Nanobody design against the Ribonuclease 3 DRBM domain

The target is the DRBM domain of Ribonuclease 3 from Gloeobacter violaceus: NHKSALQELTQKLAAGELPEYRLVDPGPPFRYEVWALGRLWGSGEGPSKKLAQQRAARGAYAALRS

The starting nanobody, numbered sequentially and not by an antibody scheme: QVQLVESGGGLAKPGGSLRLSCVATGTDSILSNKGWYRQAPGKDRELVAEIKRVGDINYADSVKGRFTISRDDAKNAVYLQMSDLKSEDTAVYYCNIKEKLGLLPPGGTEDYWGQGTRVTVSS

This is the structural model for those sequences.
Amino acid sequence: NHKSALQELTQKLAAGELPEYRLVDPGPPFRYEVWALGRLWGSGEGPSKKLAQQRAARGAYAALRS
Amino acid sequence: QVQLVESGGGLAKPGGSLRLSCVATGTDSILSNKGWYRQAPGKDRELVAEIKRVGDINYADSVKGRFTISRDDAKNAVYLQMSDLKSEDTAVYYCNIKEKLGLLPPGGTEDYWGQGTRVTVSS
């Protein structure tokens, strides 16, 4: 679950830091951005809000890990 | 304006120790990967050690077990403890900071280098 993995990562980087999911296209397809540490880290879209958020979280996780 | 200030280089005898320090200003330490590179005369610059913001550490094979990298995010600093120094460790050592900027323009990673600090290991 990339949303859970992303949350763990942001907490490791800064205590109390949580990912913020912002709906940027109400869809369908739905498009979300994921913000953390004052910056945009990922974006994703999908046929449901849940899938769009998961795809955004996957991208953000990879960006923060690199 | 980003500035990297390196210190701790100098002359050591084989088997000796040195501790390199690099303190940065103008970058966000928790968004940065930090590392040390070195360049010996007539050779290409090579990675010595890297410590990522997520805590992962990588060492060159030639220094494993002898060198230790660490970071202090409150001071925006990265350190290299060098022990059991050998003549082949003689080089100019460069601090490197890679700050991650996220997806919004300008985006990507900003790559910063120190001016270098000389380490000479000789009997």

All structures and binding outcomes here are computational predictions, and none comes from an assay.

Step 1. The binder takes valine in place of Ile30, leucine in place of Lys52 and tyrosine in place of Leu103. Binding-wise, the variant is predicted to be impaired, so the starting design remains the running best. Leu103, in CDR3, lies against the target's strand at Leu40, Trp41 and Gly42, with a backbone-to-backbone hydrogen bond to Leu40. Ile30 (CDR1) and Lys52 (CDR2) only graze the target. The variant cannot be placed reliably, leaving the cause open.

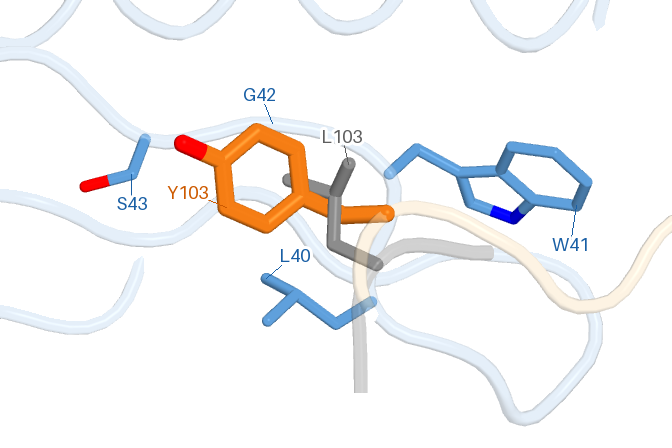
Tyrosine in place of Leu103 near target Leu40, Trp41, Gly42 and Ser43, with the old side chain gray, the new one orange and the target's residues blue. Only one of the repeated predictions is pictured each time, with dashes for its possible hydrogen bonds; the text goes by what most predictions agree on, which may be fewer bonds.

Step 2. With glycine in place of Leu31, threonine in place of Val54 and valine in place of Leu104, the binder is expected to bind much worse. In the running best, Leu31 (CDR1) rests on target Leu37, Arg39 and Trp41, Val54 (CDR2) on the helical Leu9 and Arg65, and Leu104 (CDR3) on Trp35 and Leu40. No dependable pose emerges. Each swap gives up nonpolar surface, a possible shared cost.

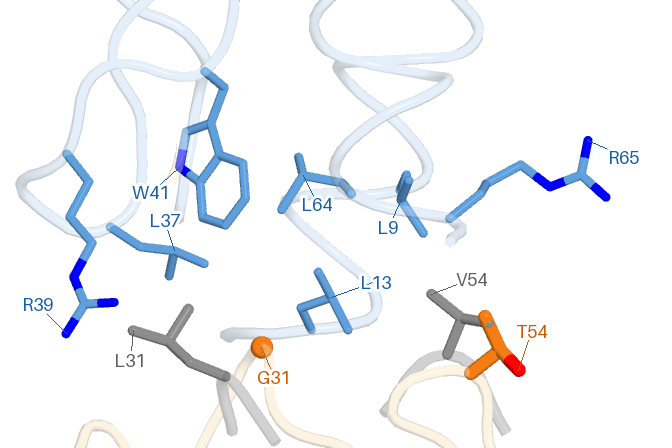
Threonine in place of Val54 and glycine in place of Leu31, with target Leu9, Leu37, Arg39, Trp41 and Arg65.

Step 3. The binder with glutamate in place of Leu31 and serine in place of Gly102 is predicted to fall far short of the running best. Its position on the target is uncertain. Glutamate could in principle pair with target Arg39, but it is a poor partner for the nonpolar Leu37 and Trp41. Serine adds a side chain where CDR3 skims target Leu40 and Trp41.

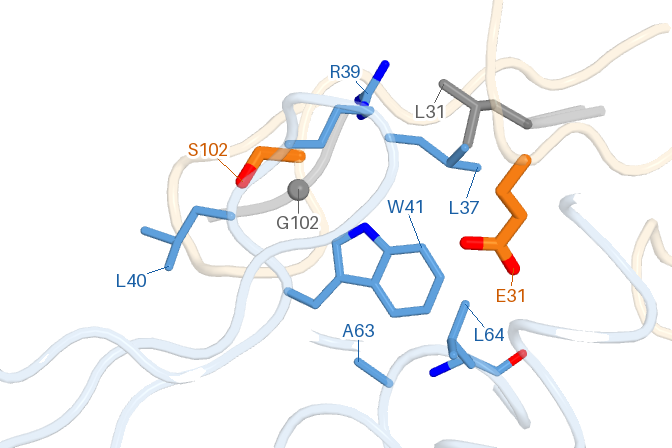
Glutamate in place of Leu31 and serine in place of Gly102, with target Leu37, Arg39, Leu40 and Trp41.

Step 4. Taken together, isoleucine in place of Leu31, lysine in place of Asn33 and valine in place of Arg53 appear binding-neutral in the prediction, and are not kept. Positions 31 and 33 disengage, costing Asn33's hydrogen bond to the backbone of target Ser66. In CDR2, Val53 keeps arginine's contact with target Leu13 but loses its contact with Leu64 and its hydrogen bonds to the Ala63 and Leu64 backbone. Possibly in compensation, binder Asp28 forms a salt bridge with target Arg39 and binder Lys100 reaches Leu64.

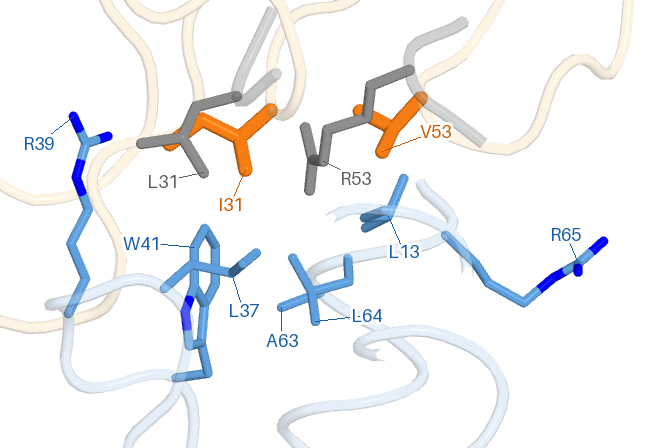
Valine in place of Arg53 and isoleucine in place of Leu31, with target Leu13, Leu37, Trp41, Ala63 and Leu64.

Step 5. Grafting on arginine in place of Asp56, phenylalanine in place of Leu103 and proline in place of Leu104 loosens the binder's predicted grip. Asp56, in CDR2, forms a salt bridge with target Arg65, so arginine would bring like charges together. Proline may also constrain CDR3 beside its strand contact. Without a trustworthy pose, both ideas remain inferences.

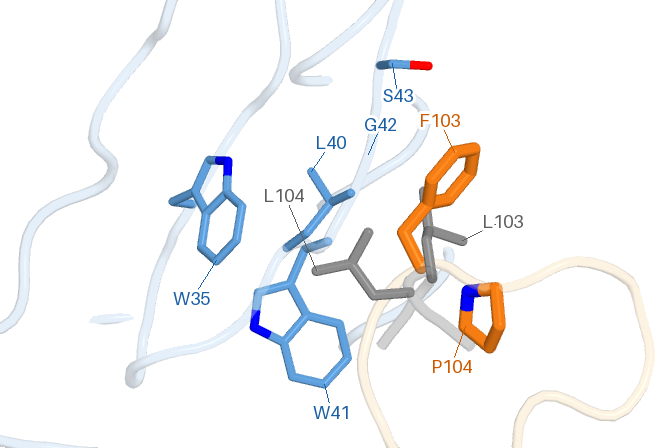
Phenylalanine in place of Leu103 and proline in place of Leu104, with target Trp35, Leu40, Trp41 and Gly42.

Step 6. The variant with threonine in place of Ile30, leucine in place of Lys52 and methionine in place of Leu103 is predicted to bind less tightly than the running best. Methionine preserves the nonpolar character that seems suited to target Leu40 and Trp41, yet no clear pose results. The same three positions change as in step 1, so their effects remain entangled.

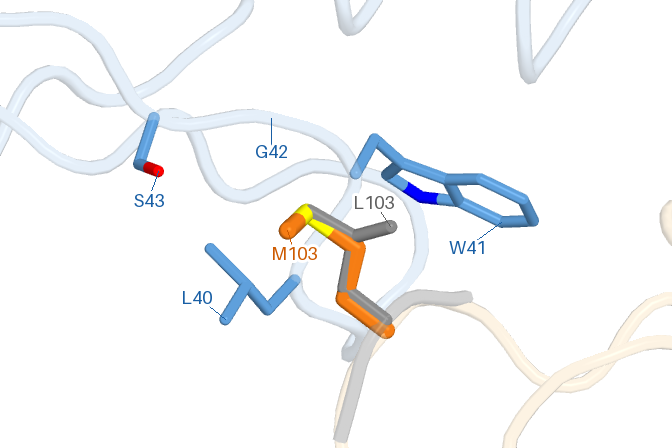
Methionine in place of Leu103, beside target Leu40, Trp41, Gly42 and Ser43.

Step 7. CDR3 takes phenylalanine in place of Leu101, glycine in place of Leu104 and isoleucine in place of Thr109. Predicted binding is improved, and this becomes the running best. Where Leu101 only brushed target Arg39, Phe101 settles against it, and an aromatic ring is a good partner for arginine's flat, charged end. Gly104 gives up target Trp35 and only skims Leu40, so leucine's contacts there seem dispensable. Position 109 has no lasting contact before or after. The ring is an appealing explanation, but the swaps are not separated.

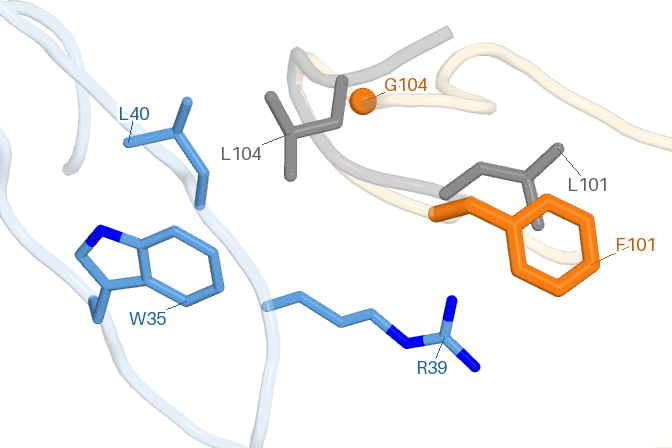
Glycine in place of Leu104 and phenylalanine in place of Leu101, with target Trp35, Arg39 and Leu40.

Step 8. With glycine in place of Leu31, isoleucine in place of Val54 and tyrosine in place of Phe101, the binder is expected to bind far worse, and its pose is unresolved. Glycine again strips away the side chain covering target Leu37, Arg39 and Trp41. Val54 lies among target Leu9, Leu13 and Arg65, with a backbone hydrogen bond to Lys12, and may have little room to grow. Tyrosine's effect cannot be read in this company.

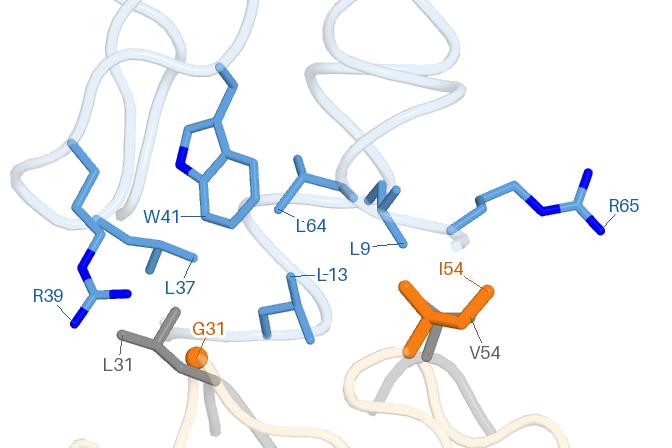
Isoleucine in place of Val54 and glycine in place of Leu31, with target Leu9, Leu13, Leu37, Trp41 and Arg65.

Step 9. The binder with glycine in place of Leu31, serine in place of Lys52 and leucine in place of Phe101 underperforms the running best by a wide predicted margin. No reliable complex is modelled. The swaps shrink both Leu31 and Phe101, which flank target Arg39, and shorten Lys52, which now rests on target Ser66. Glycine at 31 recurs in large losses with different partners, making it a leading suspect.

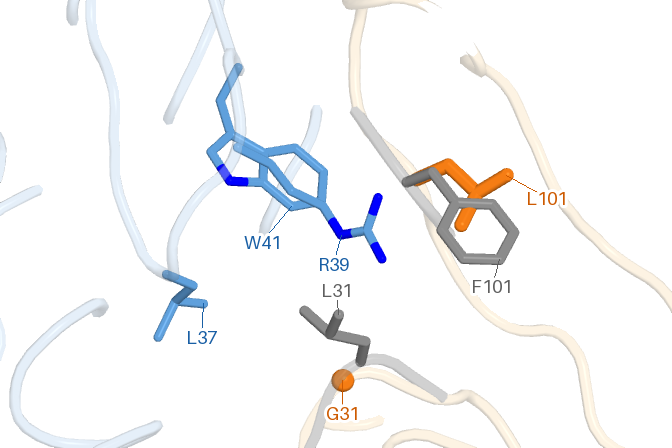
Leucine in place of Phe101 and glycine in place of Leu31, with target Leu37, Arg39 and Trp41.

Step 10. As a set, serine in place of Ile30, tyrosine in place of Lys52 and valine in place of Gly102 strongly disfavor predicted binding. Ile30 only grazes target Leu13 and Leu37, and Gly102 only grazes Leu40 and Trp41. These light contacts and Lys52's with Ser66 hardly explain such a loss, and the variant's pose is uncertain. Glycine may provide clearance or flexibility that valine denies.

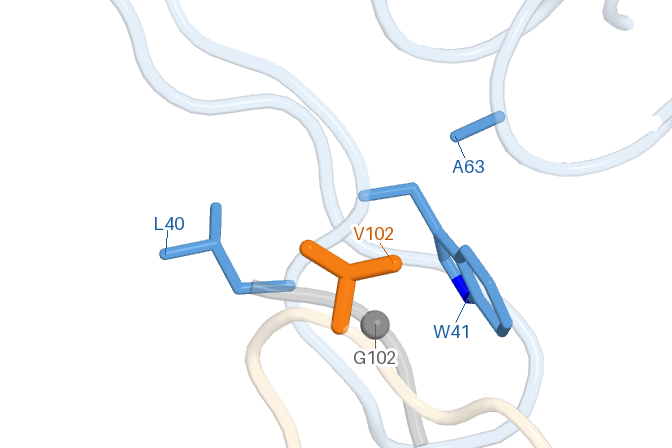
Valine in place of Gly102, laid onto the earlier design's pose beside target Leu40, Trp41 and Ala63.

Step 11. Introducing isoleucine in place of Arg53, isoleucine in place of Val54 and histidine in place of Gly102 weakens the predicted grip. Ile53 merely brushes target Leu64, losing arginine's hydrogen bonds and its contacts with Leu13 and Trp41. Ile54 keeps target Leu9 and Arg65 but loses Leu13 and the backbone bond to Lys12. His102 only skims target Leu40, while binder Leu103 slips off Gly42. Both loops seem to sit less snugly.

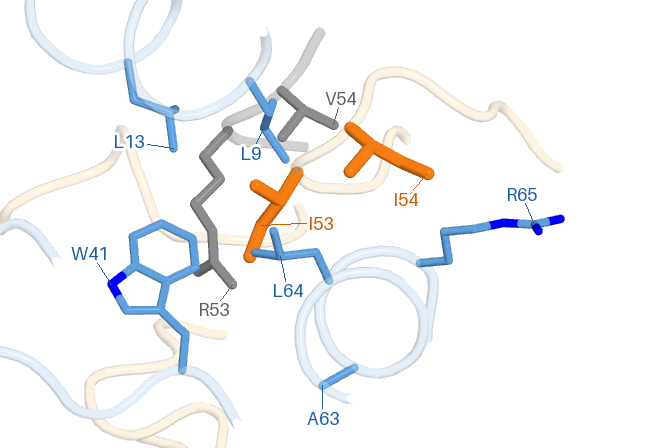
Isoleucine in place of both Val54 and Arg53, with target Leu9, Leu13, Trp41, Leu64 and Arg65.

Step 12. The variant with tyrosine in place of Asp56 and isoleucine in place of Leu103 is predicted to bind far less tightly than the running best. Tyrosine removes the charge that pairs with target Arg65 and adds bulk there. Isoleucine is the milder swap, shifting a branch in the side chain beside target Leu40 and Trp41. No dependable pose is available to show which matters.

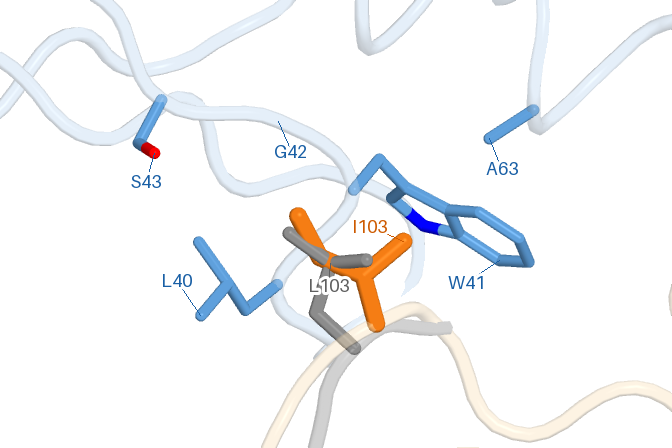
Isoleucine in place of Leu103, beside target Leu40, Trp41, Gly42 and Ser43.

Step 13. The binder takes serine in place of Leu31, aspartate in place of Val54 and valine in place of Phe101. Its predicted binding is badly impaired, with no settled pose. Aspartate would put a charge against target Leu9 and Leu13, a cost that nearby Arg65 may not repay. Ser31 and Val101 both offer less cover for the surface around target Arg39.

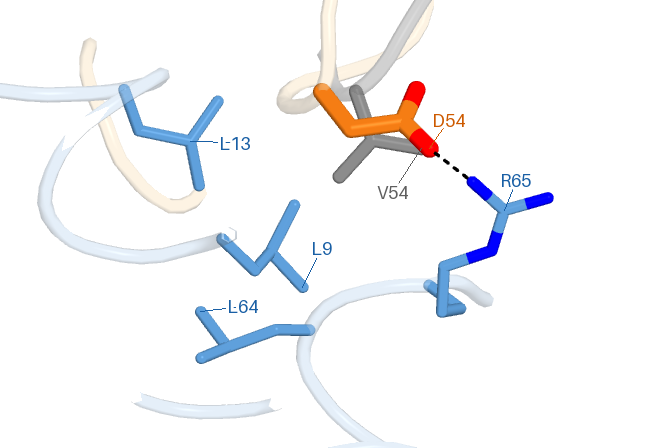
Aspartate in place of Val54, with target Leu9, Leu13, Leu64 and Arg65.

Step 14. With tyrosine in place of Leu31, tryptophan in place of Phe101 and threonine in place of Gly102, the binder is expected to bind much worse. All three swaps add bulk near target Arg39 to Trp41, so crowding is plausible, though the variant cannot be placed well enough to check. Smaller, charged and larger residues at 31 have now all accompanied steep losses, suggesting a preference for leucine's size and shape.

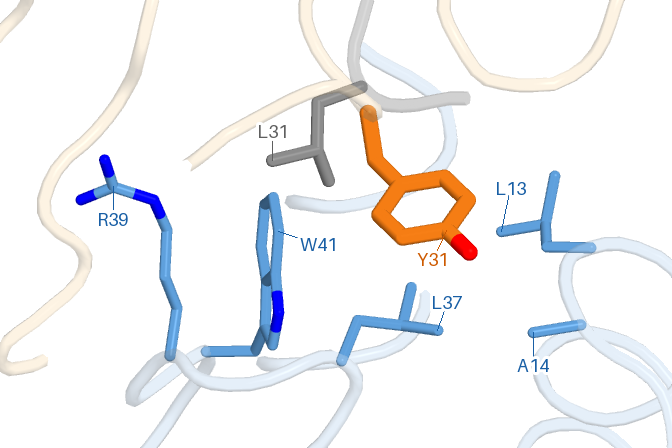
Tyrosine in place of Leu31, with target Leu13, Leu37, Arg39 and Trp41.

Step 15. The binder with asparagine in place of Asp28, glutamine in place of Lys98 and isoleucine in place of Leu103 is predicted to outbind the running best, and replaces it. Ile103 preserves leucine's backbone bond to target Leu40 and its fit along Leu40, Trp41 and Gly42. Asn28 (CDR1) newly brushes target Arg39, while position 98 (CDR3) still makes no lasting contact. Binder Arg53 gains a hydrogen bond to the backbone of target Ser66 as Lys52 leaves that residue. These small shifts do not clearly explain the gain. Isoleucine is evidently tolerated, however, which points to Tyr56 as the likelier problem in step 12.

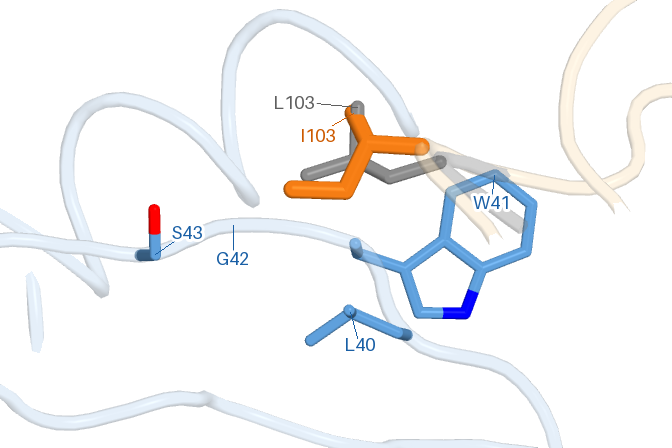
Isoleucine in place of Leu103, along target Leu40, Trp41, Gly42 and Ser43.

Step 16. Together, leucine in place of Arg53 and glutamate in place of Asp56 strongly favor predicted binding, and both enter the running best. Leu53 keeps the contact with target Leu13, a natural nonpolar match, but gives up Leu64 and the hydrogen bonds to the Ala63, Leu64 and Ser66 backbone. Glu56 stays acidic but only grazes target Arg65, without the salt bridge. Meanwhile, binder Lys100 gains a hydrogen bond to the backbone of Ala63. Removing arginine may free that spot for lysine, although the different swaps at 53 in steps 4 and 11 bring no such gain.

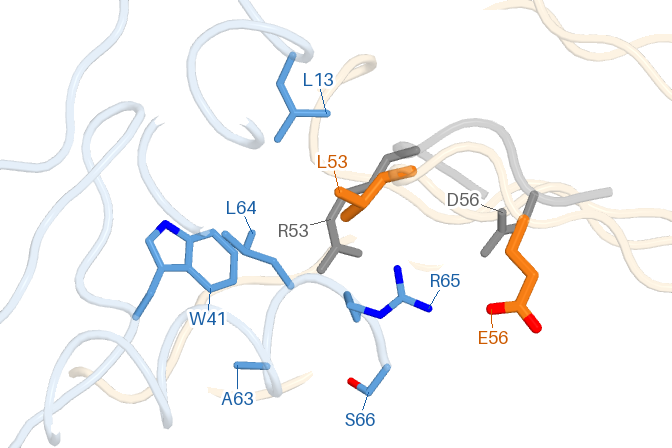
Leucine in place of Arg53 and glutamate in place of Asp56, with target Leu13, Ala63, Leu64, Arg65 and Ser66.

Step 17. Grafting on arginine in place of Leu53, glutamine in place of Gly102 and valine in place of Ile103 greatly loosens the predicted grip. Arg53 recovers its hydrogen bonds to the target backbone and lies on Trp41 and Leu64, leaving Leu13. Binder Lys100 loses its bonds to target Arg39 and Ala63 and its contact with Trp41, consistent with the two basic residues competing. Val103 retains only Trp41, losing the backbone bond to Leu40, and Gln102 just skims the strand. A disturbed CDR3 could therefore explain the loss equally well.

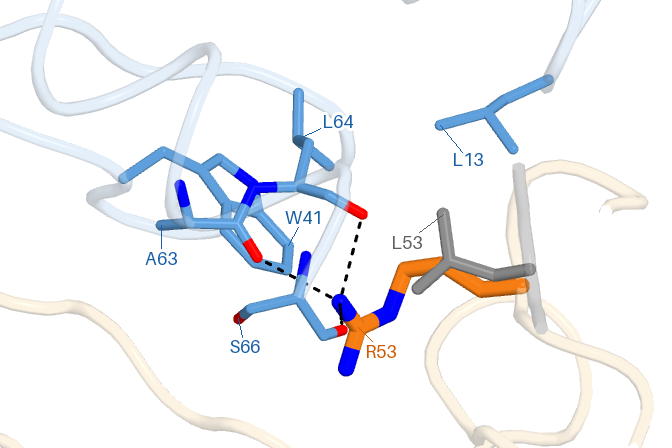
Arginine in place of Leu53, with target Leu13, Trp41, Ala63, Leu64 and Ser66.

Step 18. The variant with isoleucine in place of Leu31 and valine in place of Leu53 is predicted to bind less tightly than the running best. Ile31 holds target Arg39 and Trp41 but loses Leu37. Val53 still meets target Leu13, and binder Lys100 picks up Leu64. Both new side chains branch close to the backbone and may fill their sites less well than leucine. Their neutral showing in step 4 is against a different design, with arginine at 53.

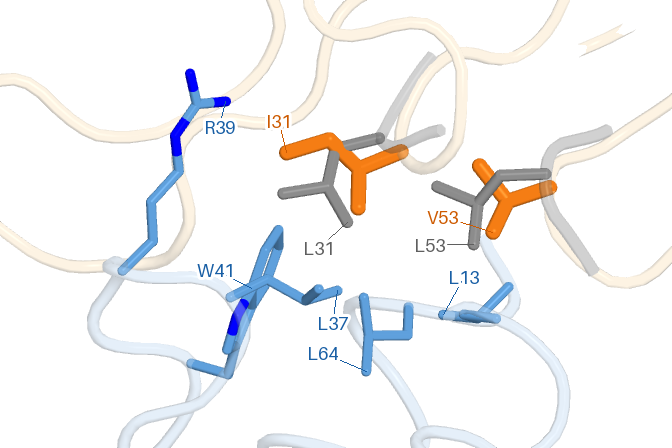
Isoleucine in place of Leu31 and valine in place of Leu53, with target Leu13, Leu37, Arg39 and Trp41.

Step 19. The binder takes glutamine in place of Phe101 and tryptophan in place of Ile103. Binding-wise, it is predicted to be severely impaired. Gln101 only brushes target Arg39, where the ring lay against it. Trp103 keeps the backbone bond and strand contacts and even extends to target Ser43. That wider reach does not rescue the variant, whose loss may reflect the missing ring, tryptophan's bulk or both.

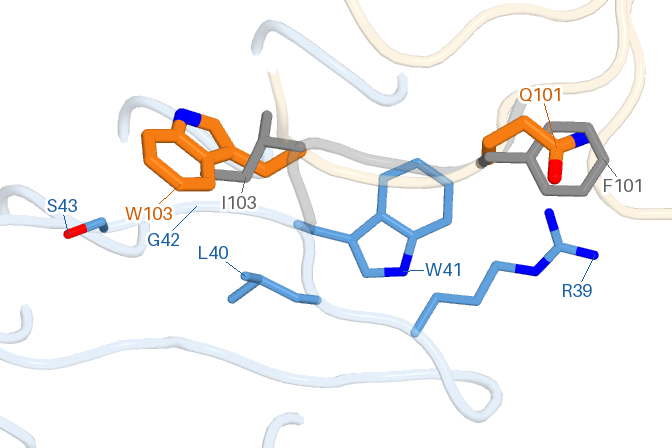
Tryptophan in place of Ile103 and glutamine in place of Phe101, with target Arg39, Leu40, Trp41 and Ser43.

The overall best is the design from step 16, which carries the swaps of steps 7, 15 and 16. It has a confidently modelled interface and is predicted to bind far better than the start.

Final sequence: QVQLVESGGGLAKPGGSLRLSCVATGTNSILSNKGWYRQAPGKDRELVAEIKLVGEINYADSVKGRFTISRDDAKNAVYLQMSDLKSEDTAVYYCNIQEKFGIGPPGGIEDYWGQGTRVTVSS

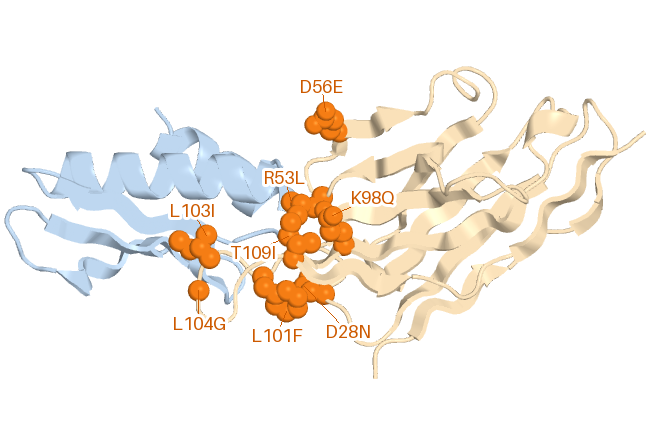
The whole final complex, with the target pale blue, the binder pale orange and the side chains that differ from the start as orange spheres.

The predictions favor a binder that covers both the target's Arg39 to Gly42 strand and the neighboring helices. On the strand, they favor leucine at binder position 31, against target Leu37, Arg39 and Trp41, and phenylalanine at 101, against Arg39. Position 103 suits isoleucine or leucine, with its backbone bonded to target Leu40. On the helices, they favor medium-sized nonpolar side chains: binder Ile30 and Leu53 against target Leu13, and Val54 against Leu9 and Arg65.

Polar contacts complete the modelled interface, though their residues are mostly untested. Binder Glu99 forms a salt bridge with target Arg39, and Asn33 bonds to the backbone of Ser66. Binder Lys100 links the two surfaces, lying on target Trp41 and hydrogen bonding to Arg39, Ala63 and Ser66. An acidic residue at binder position 56 is favored near target Arg65, even without a salt bridge, and a large side chain at 104 seems unnecessary.

The predictions argue against any side chain at binder position 102, tiny, polar or aromatic residues at 31, replacing Val54 or Phe101, aromatics at 103, and arginine or tyrosine at 56. They also favor leucine over arginine at 53, despite arginine's hydrogen bonds. Every step combines swaps, so these preferences are inferences, strongest where they recur, as they do at 31 and 102.